Interface edits in a nanobody against YbeY

The target is endoribonuclease YbeY from Rickettsia akari: MINVEIIKNYDKWREHKQINKSLIQKITQNILLRFNNFSKIKQFELSMLLTNTAEILTLNKQFRNIEKATNVLAFPSNELNWQDLYSKLEFLGDSDYMHLGDVAFCYEVIYNESCEQQKTFENHFIHLLIHSILHLIGFDHQNDTEAHIMENLEIEILSYFGISSPY

The starting nanobody, numbered sequentially rather than by an antibody scheme, is: QVQLQESGGGLVQPGGSLRLSCAASGSDFSNFNFGWYRQDPGKGRELVALITGSGFTLYAGSVKGRFTISRDNAKNTVYLEMSSLKPEDTAVYYCNALIVTENGDFEDFWGQGTQVTVSS

All structures and outcomes here are computed predictions, and none has been confirmed by experiment.

The first design carries F56L+L98P, and the predicted outcome is a large decline in binding from the starting nanobody, which serves as the reference. In the reference, F56 of CDR2 lies against target I7, L49, L59 and D102, while L98 of CDR3 meets T58 and Q62 on a target helix. The edited binder cannot be placed with confidence. Losing the aromatic ring or constraining the backbone with proline could each be responsible.

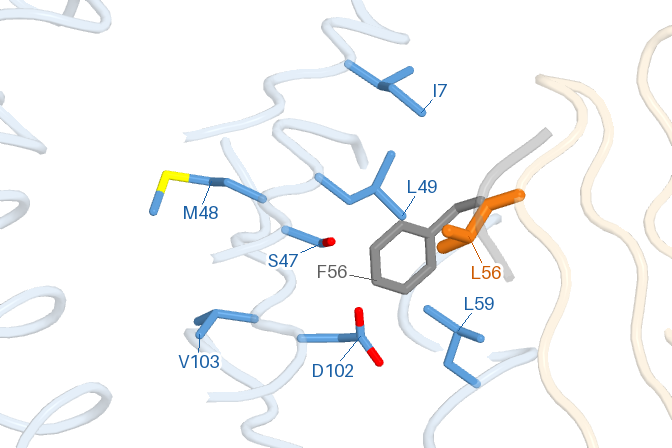
F56L beside target I7, L49, L59 and D102, with the old side chain in gray, the new one in orange and target residues in blue. Dashes in these pictures mark polar contacts in a single prediction; some don't hold up in repeat predictions, and the text doesn't count them.

Carrying L98G+F106Y, the binder is improved in predicted binding. Both edits are in CDR3. G98 only grazes target T58 and Q62, where leucine made firm contact. Y106 keeps the contacts with target K61 and E67, trades L57 for T58 and Q62, and hydrogen bonds to E67 through its backbone. Binder N33 and N96 also gain hydrogen bonds to Q62, although N33 loses one to T58. Removing the leucine may let its neighbors settle against the helix, but the edits cannot be credited separately. This design becomes the reference.

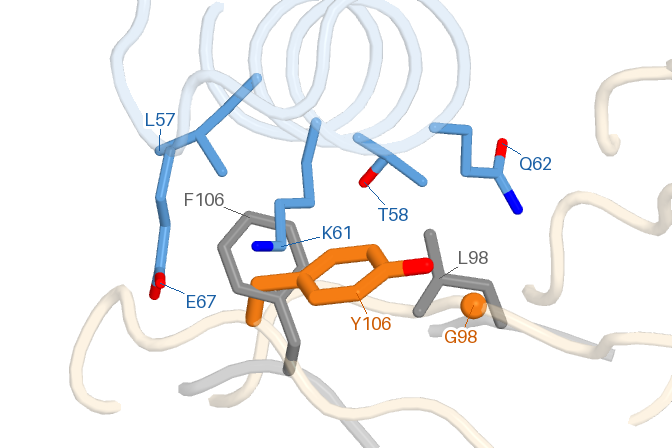
L98G+F106Y with target L57, T58, K61, Q62 and E67.

Incorporating S54V in CDR2 is expected to boost affinity. Serine touches target N9 and hydrogen bonds to E55. Valine gives up that bond, keeps N9 and reaches I7 on a target strand. Nearby, binder N33 replaces T52 as a hydrogen bonding partner for E55, while N96 loses its bond to target Q62. The new nonpolar contact with isoleucine plausibly outweighs the losses, particularly as E55 still has a partner. S54V joins the reference.

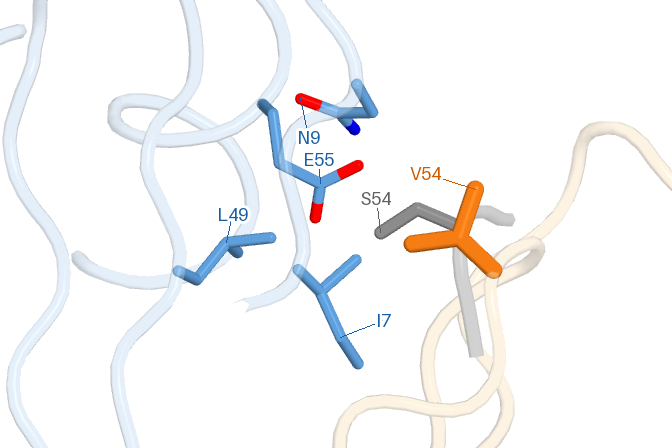
S54V with target I7, N9, L49 and E55.

The V100A design and the reference are predicted to bind about equally well. In CDR3, valine rests against A54, L57 and T58 of the target helix. Alanine retains only the A54 contact but adds a backbone hydrogen bond to T58, which may offset the smaller nonpolar surface. The reference keeps V100.

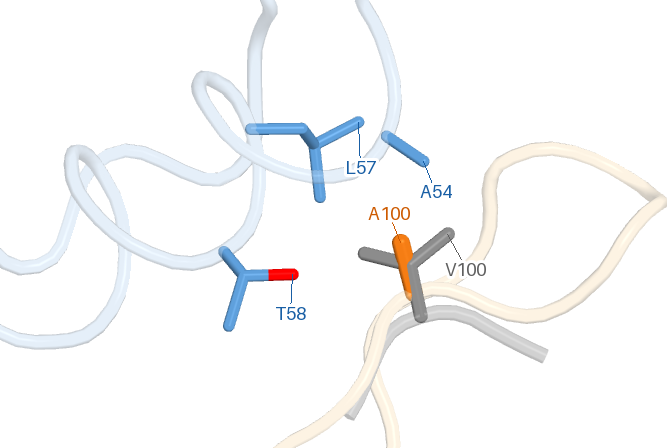
V100A with target A54, L57 and T58.

The modelled effect of G98M+V100A on binding is strongly negative. Methionine fills the space beside target T58 and Q62, and A100 touches only target A54. Binder Y106 loses both its contact with Q62 and its backbone hydrogen bond to target E67. Since V100A alone is about neutral, the methionine is the likely cause, at least in this pairing. Its bulk may displace the loop from a better arrangement.

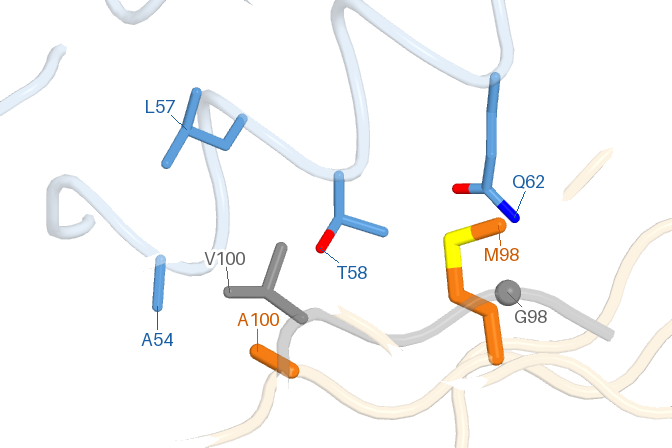
G98M+V100A with target A54, L57, T58 and Q62.

L58F in CDR2 weakens predicted binding to the target. Leucine sits against target F63, F75 and D102, and phenylalanine keeps these partners while adding L59. The contacts alone do not explain the decline, though a large ring may fit awkwardly here even among other aromatic side chains. The edit is dropped.

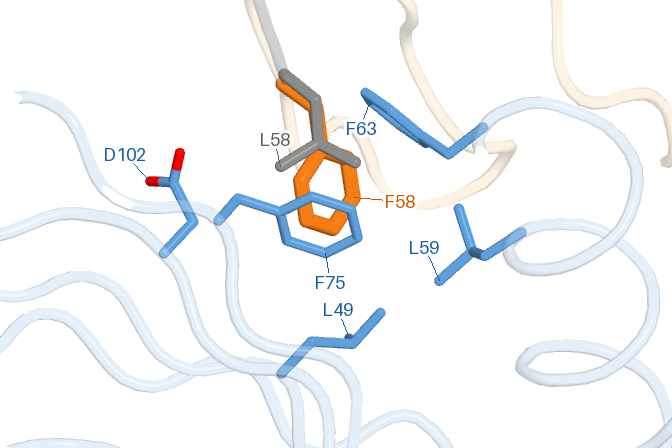
L58F with target L49, L59, F63, F75 and D102.

The next design introduces V54Q, and the computed outcome is a decline in binding. Glutamine still touches target N9 but loses I7. Like the original serine, it is polar and misses the isoleucine, which supports the inference that valine helps through that nonpolar contact. V54 stays.

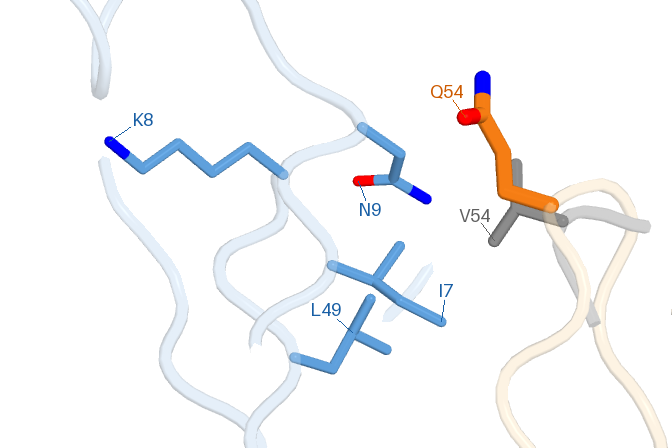
V54Q with target I7, K8, N9 and L49.

With F56L+V100R, the binder is severely impaired in predicted binding. It also adopts a different pose. L56 touches target Y86 instead of the surface formed by I7, S47, M48, L49 and D102, and R100 forms a salt bridge with target E146, having left the helix that valine contacts. Either edit could drive the move. A salt bridge in another pose is no evidence that arginine suits the original site.

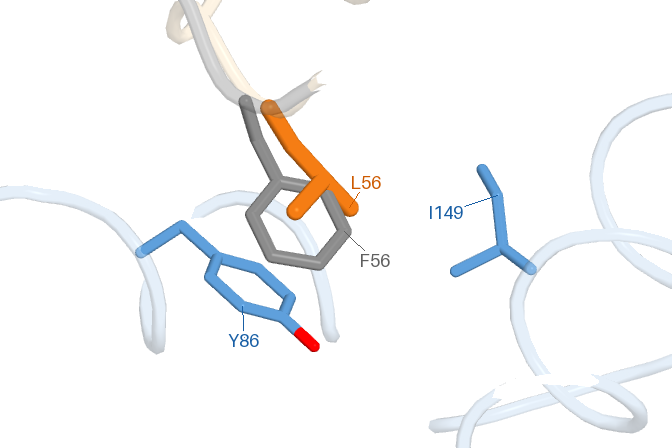
F56L with target Y86 and I149, the old binder laid onto the new pose.

Introducing G98A is expected to leave affinity about the same. The added methyl group touches target Q62, which glycine only brushes, and an unfavorable approach between the like charges of binder D105 and target E67 disappears. Neither change yields a clear gain. Position 98 appears to have room for a very small side chain, and the reference retains glycine.

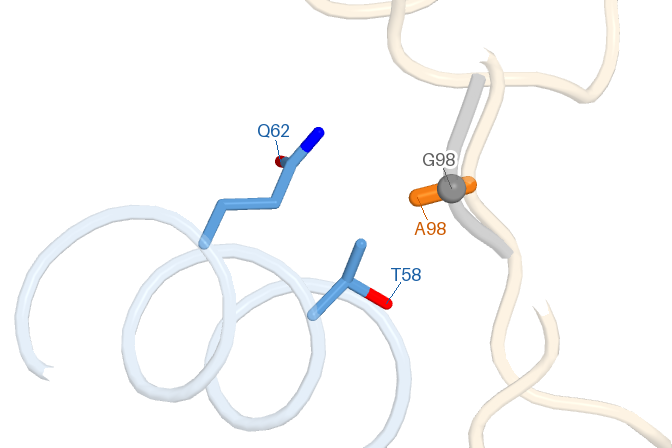
G98A with target T58 and Q62.

Set against the reference, the L50F+V54Y design is predicted to bind much more weakly. In CDR2, F50 adds target T58 and F63 to the leucine's contacts with L59 and Q62, while Y54 keeps target N9 but loses I7. The surrounding hydrogen bonds rearrange, with binder N33 exchanging its side chain bonds to target E55 and Q62 for one to T58. Crowding at the helix and loss of the isoleucine contact are both plausible causes, and this design cannot separate them.

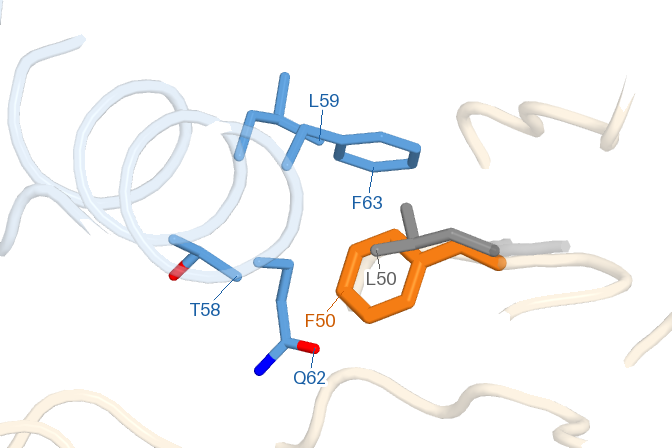
L50F with target T58, L59, Q62 and F63.

The computed effect of F56M on binding is negative. Of the phenylalanine's partners on the target, I7, S47, M48, L49 and D102, methionine retains only L49. The salt bridge between binder framework residue K64 and target D102 is lost as well. Methionine is hydrophobic, but its flexible chain seems a poor substitute for a broad, flat ring against these strands, so F56 stays.

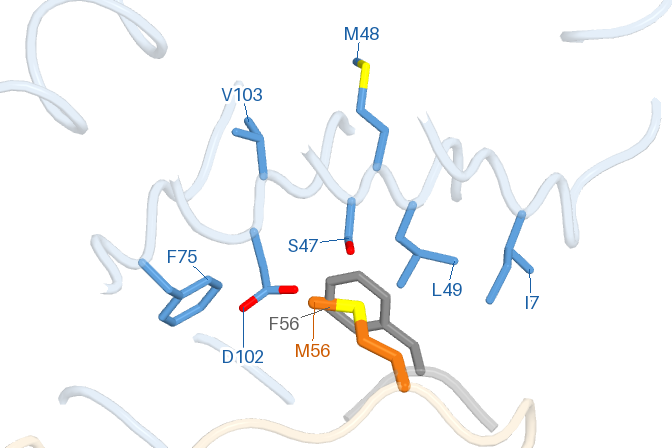
F56M with target I7, S47, M48, L49, F75, D102 and V103.

F56M+G98P greatly weakens predicted binding to the target. No reliable placement emerges, so the new residues cannot be assigned contacts at the strands or the helix. Because F56M alone is less damaging, proline probably adds harm of its own. It restricts the backbone and removes an amide hydrogen, either of which could disturb the base of CDR3.

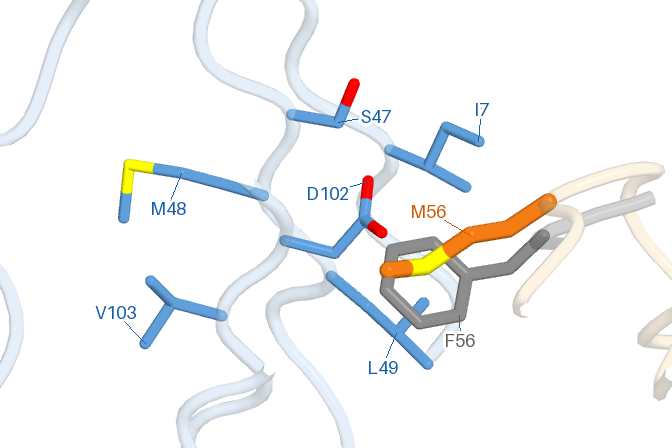
F56M with target I7, S47, M48, L49, D102 and V103.

Another design combines N33H+F56N, and the predicted outcome is a steep decline in binding. In the reference, N33 of CDR1 hydrogen bonds to target E55 and Q62 and lies against T58, while F56 covers the strand surface. The edited binder has no dependable pose. Histidine may fit the polar network poorly, but its effect cannot be distinguished from that of removing the phenylalanine.

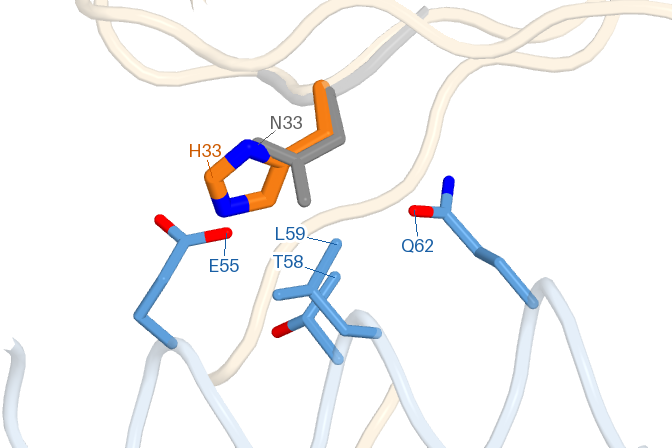
N33H with target E55, T58, L59 and Q62, the variant laid onto the earlier design's pose.

Carrying F56N alone, the binder is heavily impaired in modelled binding. Its position on the target is again uncertain. A small polar amide presumably cannot replace the ring against target I7, M48 and L49. This edit is sufficient to produce a large loss, so the preceding design says little about histidine at binder position 33.

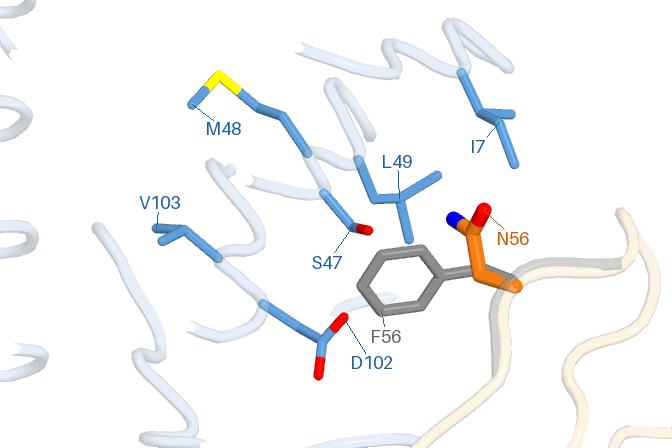
F56N with target I7, S47, M48, L49, D102 and V103, the variant laid onto the earlier design's pose.

Incorporating L58P is expected to raise affinity. Proline keeps the leucine's contacts with target F75 and D102 but gives up F63. The neighboring binder residue F56 shifts away from target I7 and S47 and gains L59, F75 and V103, while binder N33 loses its side chain hydrogen bond to target Q62. A compact, rigid residue at 58 may give the aromatic ring room to seat more fully, which would also fit the decline with the bulkier L58F. This design becomes the reference.

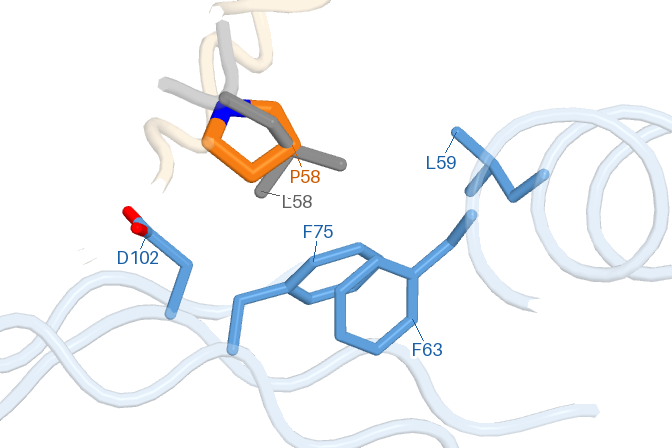
L58P with target L59, F63, F75 and D102.

Compared with this reference, the F56L design is predicted to bind far more weakly. Phenylalanine now spans target M48, L49, L59, F75, D102, V103 and A104, whereas leucine reaches only F75 and D102. Binder L50 and P58 gain contact with target F63, but P58 loses D102, and binder T52 loses target E55. With the edit isolated, the likely lesson is that a branched aliphatic side chain cannot fill the ring's place. F56 is retained.

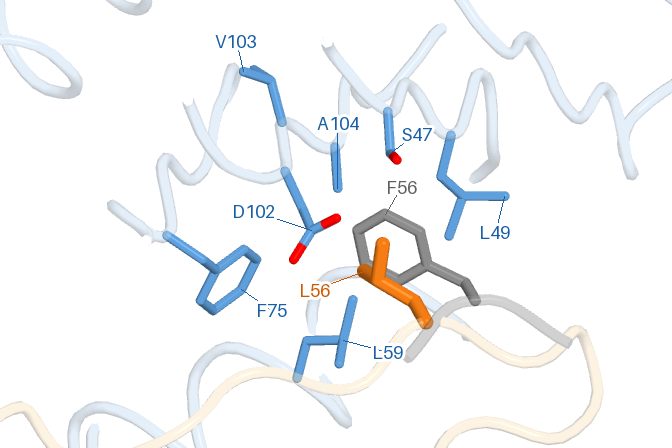
F56L with target S47, L49, L59, F75, D102, V103 and A104.

The predicted effect of G55D+G98N on binding is sharply negative. In CDR2, D55 makes only glancing contact with target I7, as glycine does. N98 presses against target Q62, and both the backbone of binder N33 and binder N96 lose their hydrogen bonds to that residue. Asparagine may intrude on this network, while aspartate may strain a turn that suits glycine. The share of each edit is unresolved.

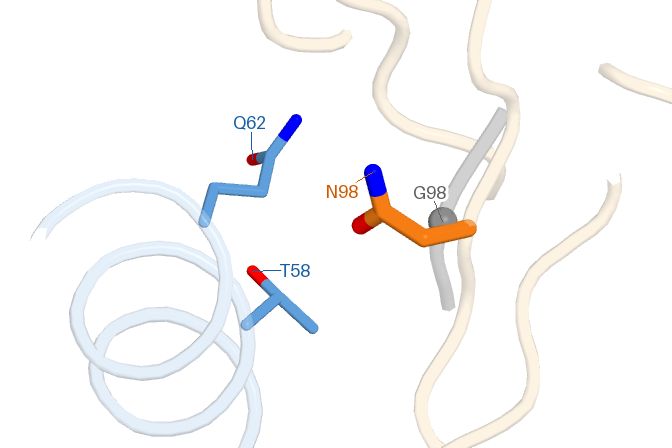
G98N with target T58 and Q62.

P58S+Y106N markedly weakens modelled binding to the target. The edits remove the proline beside target F75 and D102 and the tyrosine that lies along target T58, K61, Q62 and E67. With small polar residues at both positions, the binder finds no convincing pose. Loss of contact surface on both sides of the interface is a reasonable explanation, though neither edit is tested alone.

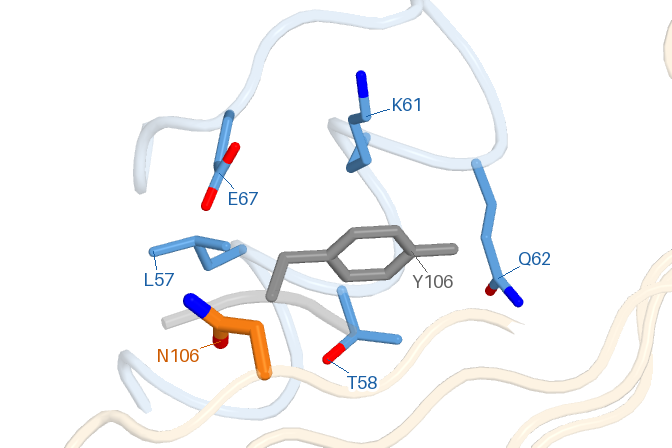
Y106N with target L57, T58, K61, Q62 and E67, the variant laid onto the earlier design's pose.

The best design overall carries S54V+L58P+L98G+F106Y. It has a confidently modelled interface and is predicted to bind far better than the starting nanobody.

Its sequence is: QVQLQESGGGLVQPGGSLRLSCAASGSDFSNFNFGWYRQDPGKGRELVALITGVGFTPYAGSVKGRFTISRDNAKNTVYLEMSSLKPEDTAVYYCNAGIVTENGDYEDFWGQGTQVTVSS

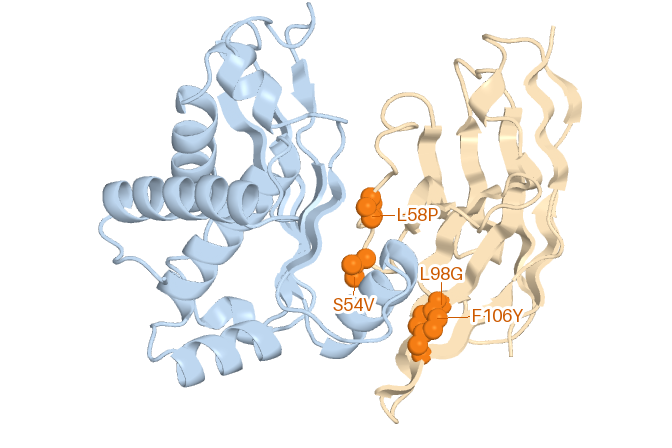
The final complex, with the target in pale blue, the binder in pale orange and side chains that differ from the start as orange spheres.

Against this target, the predictions favor a binder anchored by phenylalanine at position 56, covering the strand surface around target L49, F75 and V103. Leucine, methionine and asparagine all fare worse there. Beside it, they favor a compact proline at binder position 58 and a small nonpolar valine at 54 that reaches target I7.

Along the target helix, the favored arrangement has glycine or alanine at binder position 98, a small nonpolar residue at 100 and tyrosine at 106, although the tyrosine's benefit is seen only together with L98G. Binder N33, Y37 and N96 supply hydrogen bonds to target E55 or Q62, and binder L47 and L50 lie against target F63 and Q62, respectively. The predictions argue against removing the ring at binder position 56, adding bulk at 58 or placing a polar side chain at 54. On the less certain evidence of paired edits, they also discourage proline or larger side chains at 98 and an aromatic ring at 50.